Minibinder variants against a gamma-glutamylcyclotransferase family protein

The target is a gamma-glutamylcyclotransferase family protein from a Syntrophomonadaceae bacterium.

Target sequence: MGELVFVYGTLMREQGNHRRFFQGNPEVEFVDEGVVEGLGLYKVAAGYPGAVREKGAFTRGEVFRVSRRVLRSLDLLEDEGDLYIRRKTQVRLQSGAMVEAWVYLWNRKPDPKTRVSEHEQPWCSSSPTGKRIL

Starting binder sequence: MDESLRELAEAIRALKKNPRAFERNYESYARFLSDEEIRFLRQRIREAIEKGDDELIYRYAKLFIIVALMRQ

Folding the sequences together gives this model.
């Protein structure tokens, strides 16, 4: 009855866009925490991360079930087809199950200096100055 | 595609063409956001305008529009 989406940035619980779009929304259900292998995570802009395919890396995040309406609104939020590309991928859930979910992959070459190491994940929106960016 | 999504897509296309106009036109969206959300997002937009950073204006204004229209 809905689409699975894996999020690794501002839509995760306790992050700014979760409060704006997901929290209290009957069209959205939290499923589990999860990991996507083969994705490297980068601070691609102020307040946003982006994941790219990267052998040997992984990205931690969360899986939500969302309506098609919500999924379409995420496409607009992420400028899908330009800034991010939405793709199906396999997610290993904290429960141990493997599920297929949509993921927004960064559609640019990231700066290696902005890489978020695996041990620093999940991503957090804190700026170096402590100022909330989103 | 339902009507709210069409309206949203059209609003975002217009925003991309002229991000700076949002600061003069945000009020029709504001009733769907909390006072805290409005203060936060408008502060970020004003800072981006001062920097001359149209892409950053677009990003924050887009959040405002999407939140408002999806709550409508």
């Amino acid at each position: 009855m809905g689409e699975l989406v894996f999020v690794y940035g501002t839509l995760m619980r306790e992050q700014g866009n979760h409060r704006r779009f997901f929290q209290g929304n009957p069209e959205v259900e939290f499923v589990d925490e999860g990991v996507v292998e083969g994705l490297g995570l980068y601070k691609v802009a102020a307040g946003y991360p982006g994941a790219v395919r990267e052998k040997g890396a992984f990205t931690r995040g969360e899986v939500f079930r969302v309506s098609r309406r919500v999924l379409r609104s995420l496409d607009l939020l992420e400028d899908e087809g330009d800034l991010y590309i939405r793709r199906k991928t396999q997610v290993r859930l904290q429960s141990g199950a493997m599920v297929e979910a949509w993921v927004y992959l960064w559609n640019r070459k990231p700066d290696p200096k902005t890489r978020v190491s695996e041990h620093e994940q999940p991503w957090c929106s804190s700026s170096p100055t402590g100022k909330r960016i989103l | 595609m339902d009507e709210s999504l069409r309206e949203l897509a059209e609003a975002i296309r217009a925003l991309k063409k002229n991000p700076r106009a949002f600061e003069r036109n945000y009020e029709s969206y504001a009733r769907f956001l909390s006072d805290e959300e409005i203060r936060f997002l408008r502060q970020r937009i004003r800072e981006a305008i001062e920097k001359g950073d149209d892409e950053l204006i677009y990003r924050y204004a887009k959040l405002f529009i999407i939140v408002a229209l999806m709550r409508q």

All structures and mutation effects described here are computed, and none has been measured experimentally.

V67A/M70L, in binder helix 4, is predicted to bind better than the starting design. Met70 lay against target Arg69 and Ser73, whereas Leu70 reaches Phe21, Val70 and Ser73, a more hydrophobic setting that plausibly suits leucine. Ala67 gives up most of valine's contact with target Arg20 and Phe21, and binder Glu37 gains salt bridges to target Arg20 and Arg132. Neither mutation can be credited alone, and both enter the running best.

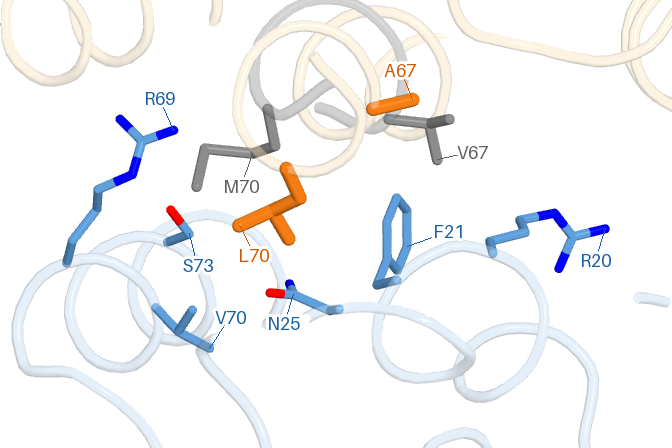
V67A/M70L near target Arg20, Phe21, Arg69, Val70 and Ser73, with old side chains gray, new ones orange and target residues blue. The close-ups each come from a single predicted structure, whose polar contacts are dashed; some don't hold up in repeat predictions, and the text doesn't count them.

L8V/K62I is expected to hurt badly. Binder Lys62 hydrogen-bonds to the backbone of target Leu76 and Leu77 and pairs with Asp79. Isoleucine still touches target Leu77 but has no amino group for those polar bonds, a likely cause of the loss. In helix 1, the shorter Val8 only grazes target Leu76.

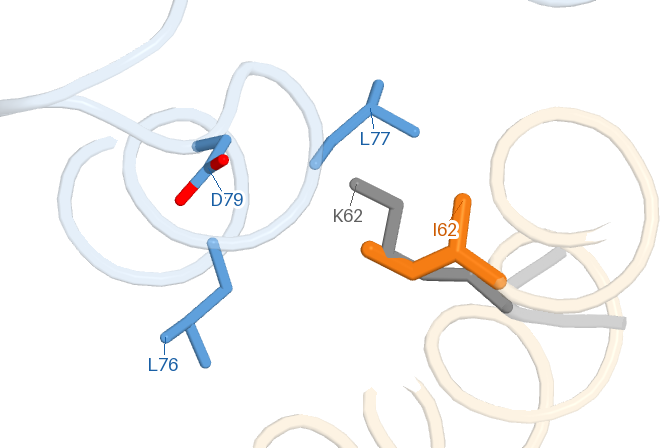
K62I beside target Leu76, Leu77 and Asp79.

L5F/L70K is predicted to be strongly deleterious. The binder adopts a different pose, with Phe5 taking over the target's Phe21, Val70 and Ser73 patch and Lys70 moving to target Tyr48 and Glu78. The cost of burying a charge where Leu70 sat may drive this rearrangement.

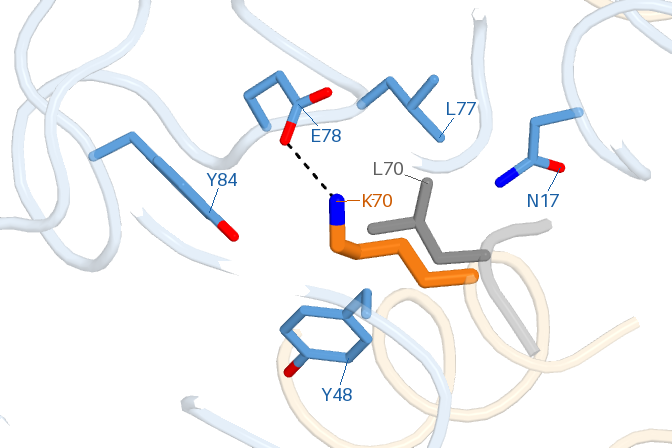
L70K near target Tyr48, Leu77 and Glu78, with the old binder laid onto the new pose.

With D2E/E37K, the design is predicted to bind far worse. The variant cannot be placed reliably, so its contacts are unknown. Binder Asp2 had no lasting partner, while Glu37 in helix 3 paired with target Arg20 and Arg132, which would presumably repel a lysine.

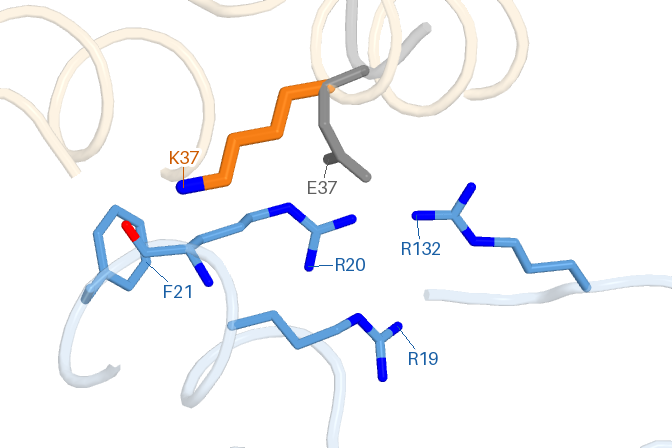
E37K near target Arg19, Arg20 and Arg132, with the variant laid onto the earlier design's pose.

E37D/Y58H is expected to hurt substantially. Asp37 keeps the negative charge but pairs with target Arg19 and Arg20, leaving Arg132. In helix 4, His58 loses tyrosine's hydrogen bond and packing with target Asp79, and binder Lys62 loses its salt bridge to the same residue. A weaker hold on this acidic loop may account for the result.

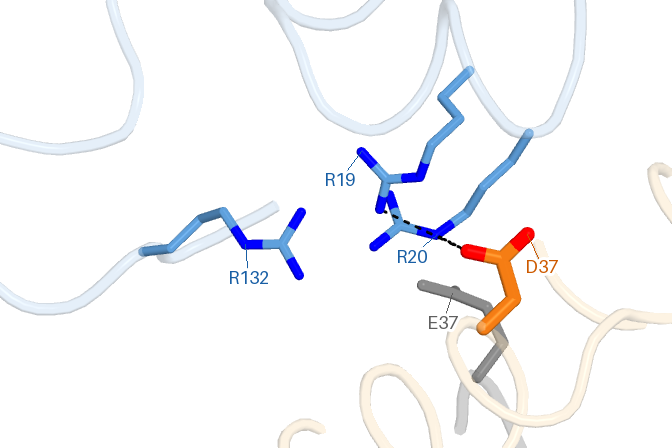
E37D among target Arg19, Arg20 and Arg132.

Much worse binding is predicted for F40M/R59K. Phe40 in binder helix 3 rests on Arg132 and Leu134 in the target's C-terminal tail, and methionine keeps only Arg132. Binder Tyr60 also loses its hydrogen bond to the backbone of target Ile133. Since Lys59 touches target Tyr48 as arginine did, the loosened tail seems the likelier explanation.

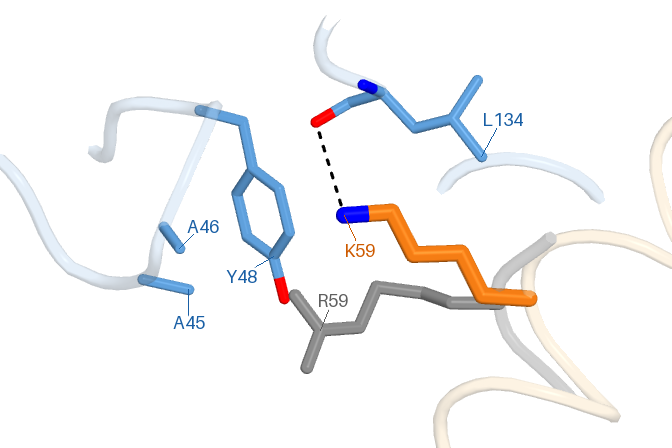
R59K near target Ala45, Ala46, Tyr48 and Leu134.

F40L/I66L is predicted to be highly deleterious. Leu66 retains isoleucine's contacts with target Phe21 and Leu77, but Leu40 leaves target Arg132 and scarcely reaches Leu134. The bond from binder Tyr60 to target Ile133 disappears again. This suggests that a broad aromatic ring at position 40 supports the tail, although neither replacement is tested alone.

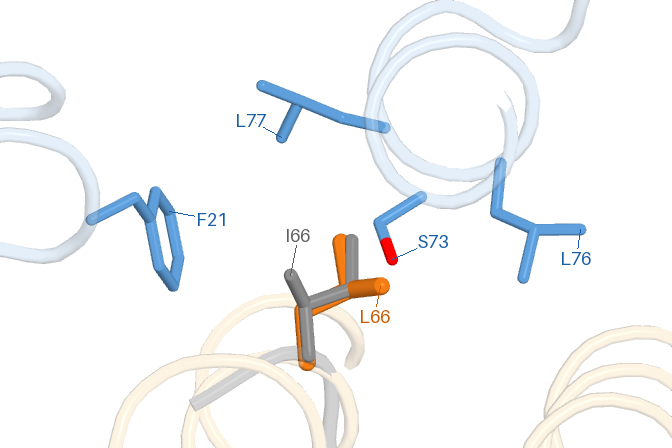
I66L with target Phe21, Ser73, Leu76 and Leu77.

E10R/L69Y is expected to help, and it becomes the running best. Tyr69, near the end of binder helix 4, keeps the backbone hydrogen bond to target Arg69 and adds packing against Ser73. Binder Ile66 and Ala67 gain contact with target Leu76 and Phe21, respectively, so the helix may sit more snugly. Position 10 has no stable target contact before or after. The salt bridges of binder Glu37 disappear, so they are apparently not always required.

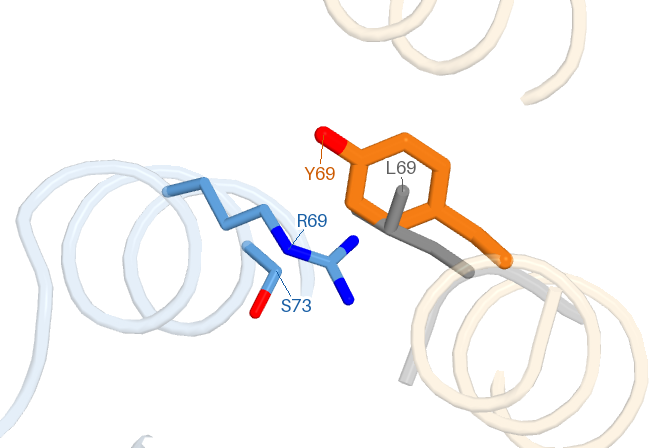
L69Y beside target Arg69 and Ser73.

The L5E/L70P variant is predicted to bind much worse. Glu5 trades leucine's packing on target Arg72 for salt bridges to Arg69 and Arg72, but Pro70 loses target Phe21, Val70 and the backbone bond to Arg69. Proline lacks an amide hydrogen and probably distorts the end of helix 4, where binder Ala67 and Arg71 also lose contacts.

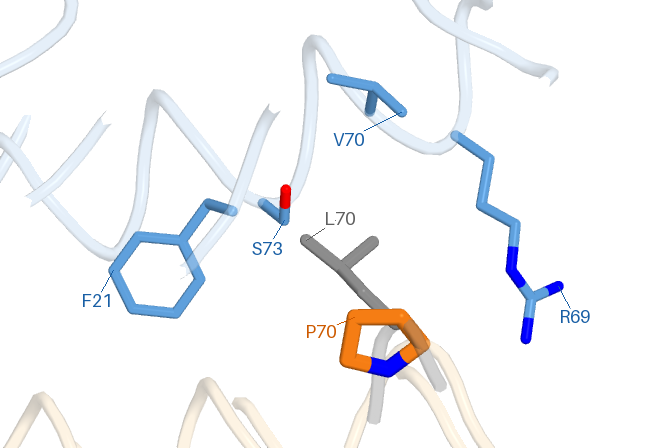
L70P with target Phe21, Arg69, Val70 and Ser73.

L5I/I66V is predicted to be neutral and is not carried forward. The smaller Val66 keeps target Phe21 but lets go of Leu76 and Leu77. Meanwhile, binder Ile5 and Ile12 both pick up target Leu76, so helix 1 may make up for the packing that helix 4 loses.

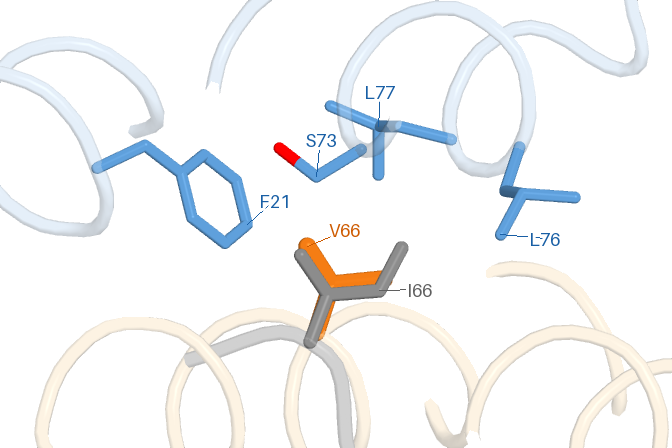
I66V near target Phe21, Ser73, Leu76 and Leu77.

R59M/I66F is expected to hurt. Met59 stays on target Tyr48, adding a backbone hydrogen bond there and contact with Ala45, while Phe66 exchanges target Leu76 for Ser73 and Leu74. The pose shifts, perhaps to accommodate the ring. Binder Lys62 loses its bond to target Leu76 and binder Tyr60 leaves target Leu134, which may outweigh the new packing.

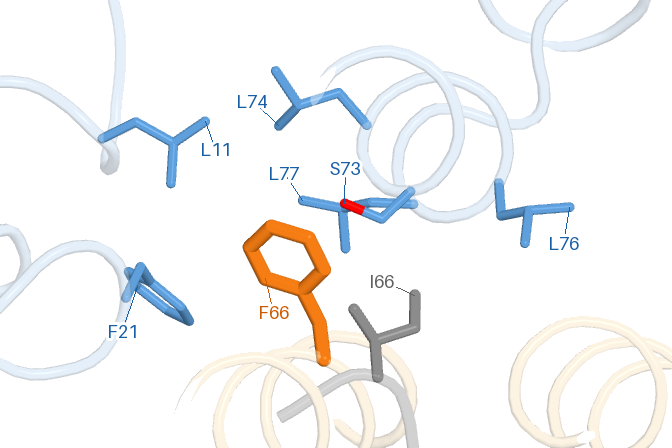
I66F among target Phe21, Ser73, Leu74, Leu76 and Leu77.

For Y69K/L70I, the predicted effect is strongly deleterious. Lys69 keeps the backbone bond to target Arg69 but lacks tyrosine's contact with Ser73. Ile70 retains only target Phe21, losing Val70 and its own bond to Arg69. Isoleucine branches closer to the backbone than leucine and may fit this helix end less well.

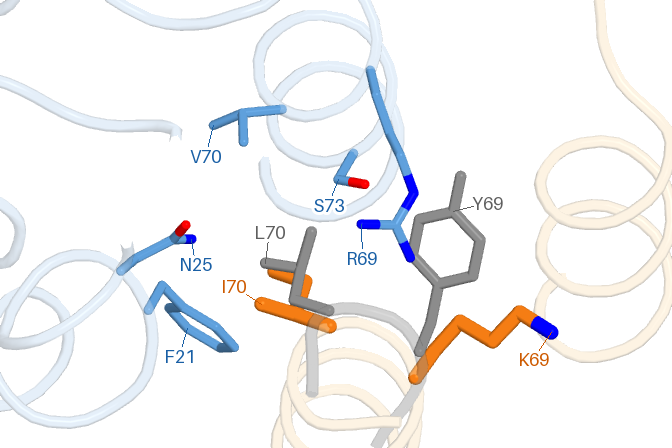
Y69K/L70I near target Phe21, Arg69, Val70 and Ser73.

L5Y/R71N is predicted to be beneficial, and both mutations join the running best. Tyr5 spans target Arg72 and Leu76, where leucine reached only Arg72, and an aromatic ring can suit both an arginine and an aliphatic neighbor. Asn71 gives up arginine's hydrogen bond to the backbone of target Arg20. Elsewhere, binder Glu37 regains its salt bridges and Phe40 adds target Ile133. The wider packing is a plausible cause, but the mutations are not separated.

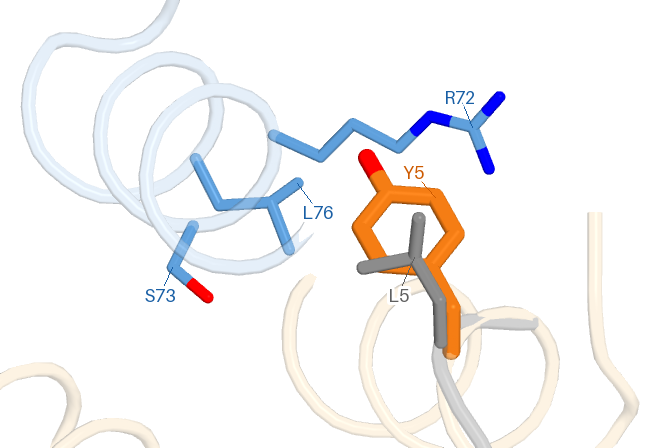
L5Y beside target Arg72, Ser73 and Leu76.

E47D/K62R is expected to hurt severely, although both charges are conserved. The shorter Asp47 in helix 3 loses the salt bridge to target Lys131. Arg62 still bonds to target Asp79 and the Leu77 backbone, but loses the Leu76 hydrogen bond and the packing against Leu77. Side-chain length and shape appear to matter at one or both sites.

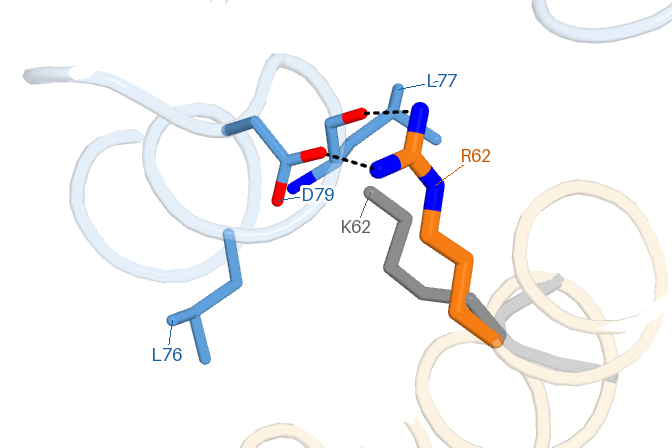
K62R with target Leu76, Leu77 and Asp79.

L41I/L70V is predicted to bind far worse. Binder position 41 only brushes target Arg20 with either side chain. Val70 keeps target Phe21 and the backbone bond to Arg69 but no longer reaches Ser73, and binder Phe40 loses target Ile133. These modest changes do not fully explain so large a drop, though it fits the idea that beta-branching is unfavorable at position 70.

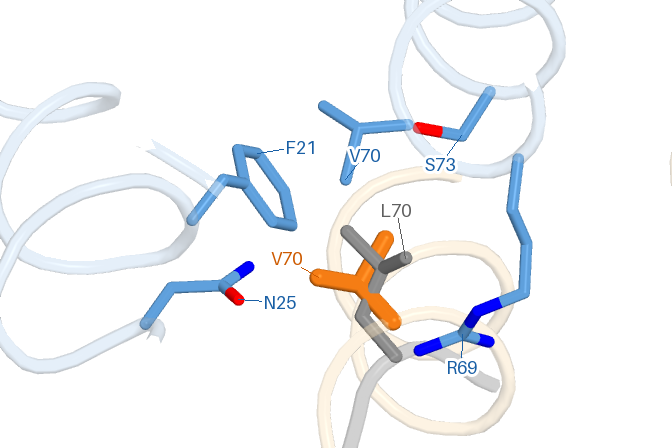
L70V near target Phe21, Arg69, Val70 and Ser73.

A strongly deleterious effect is predicted for I38F/A67L. Binder position 38 makes no lasting target contact in either form, and Leu67 touches target Arg20 and Phe21 as alanine did. However, binder Glu37 loses its salt bridges and Phe40 moves from target Arg132 to Arg20. Added bulk at either site may disturb how helix 3 meets the target.

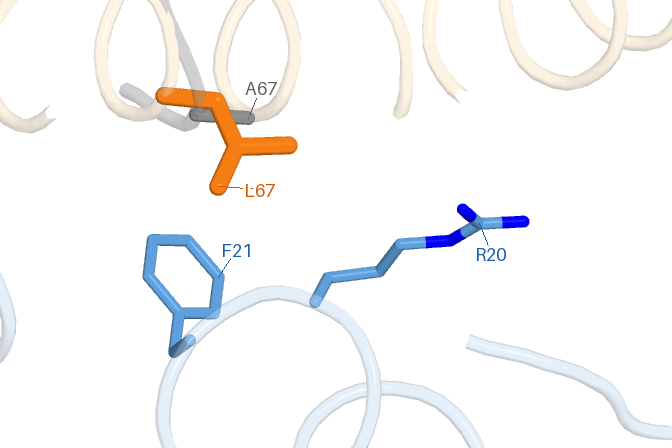
A67L beside target Arg20 and Phe21.

K16M/L63F is expected to make little difference, so the running best stands. Phe63 in helix 4 extends leucine's contacts with target Arg20 and Phe21 to Asn17, Leu77 and Leu134. Met16 in helix 1 forfeits lysine's salt bridge to target Asp82. The gain and loss may cancel, or both may be small.

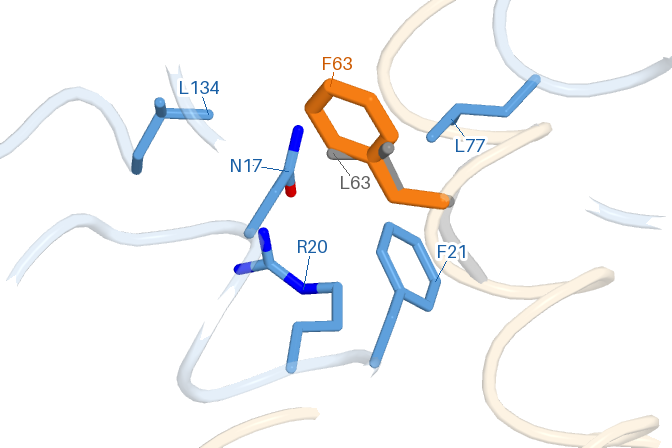
L63F among target Asn17, Arg20, Phe21, Leu77 and Leu134.

With Y58K/L63W, binding is predicted to be much worse. Trp63 keeps target Arg20 and Phe21 and adds Asn17 and Leu134. Lys58, despite its complementary charge, fails to replace tyrosine on target Asp79, and binder Lys62 loses its salt bridge there too. The resemblance to the His58 variant points to the loss of Tyr58, though tryptophan's bulk may contribute.

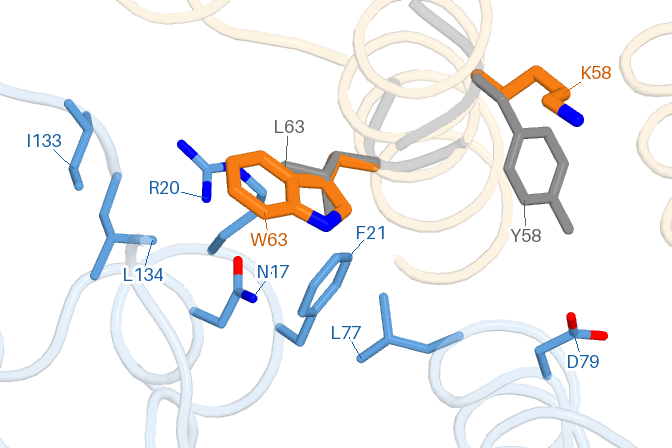
Y58K/L63W near target Asn17, Arg20, Phe21, Asp79 and Leu134.

L63I/L70M is predicted to be neutral and is not kept. Ile63 preserves the contacts with target Arg20 and Phe21. Met70 covers target Phe21 and Ser73, adds Val70 and drops the backbone bond to Arg69. Both replacements seem to preserve the hydrophobic packing.

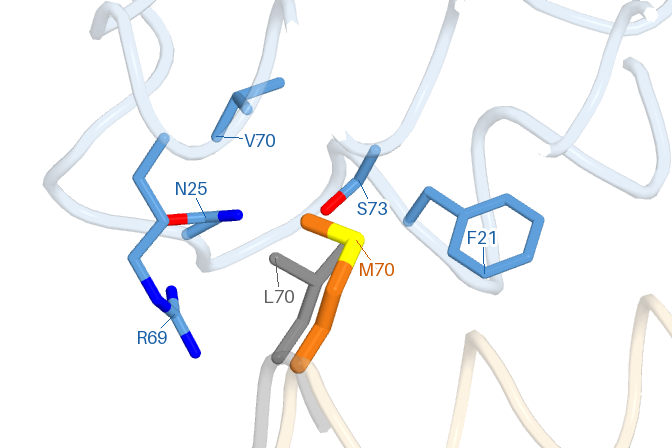
L70M with target Phe21, Arg69, Val70 and Ser73.

The best design overall carries L5Y/E10R/V67A/L69Y/M70L/R71N. It is predicted to bind far better than the starting design, and its interface is modelled with confidence.

Final binder sequence: MDESYRELARAIRALKKNPRAFERNYESYARFLSDEEIRFLRQRIREAIEKGDDELIYRYAKLFIIAAYLNQ

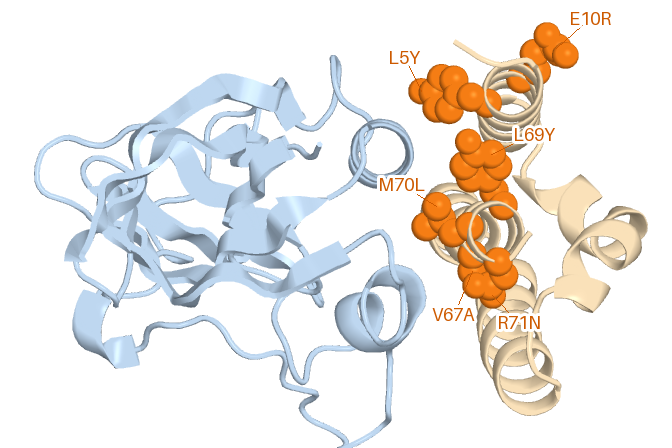
The final complex, with the target pale blue, the binder pale orange and side chains that differ from the start as orange spheres.

The predictions favor a binder whose helix 4 lays hydrophobic side chains over target Phe21, Leu76 and Leu77. On the binder, this means Leu63, Ile66, a small Ala67, and leucine or methionine at 70. Phenylalanine or isoleucine at 63 and valine at 66 are tolerated in the combinations tried. Binder Tyr5 and Tyr69 extend the packing along the target helix that carries Arg69, Arg72 and Leu76.

Around this core, the predictions favor binder Tyr58 and Lys62 against target Asp79 and the nearby backbone. The target's tail, from Lys131 to Leu134, is best served by the binder's aromatic Phe40, hydrogen-bonding Tyr60 and acidic Glu37 and Glu47. Changes to avoid on the binder are lysine at 37, nonaromatic residues at 40, replacements of Tyr58 or Lys62, extra bulk at 66 or 67, and lysine, proline or beta-branched residues at 70. Because every variant pairs two mutations, these single-position preferences remain inferences.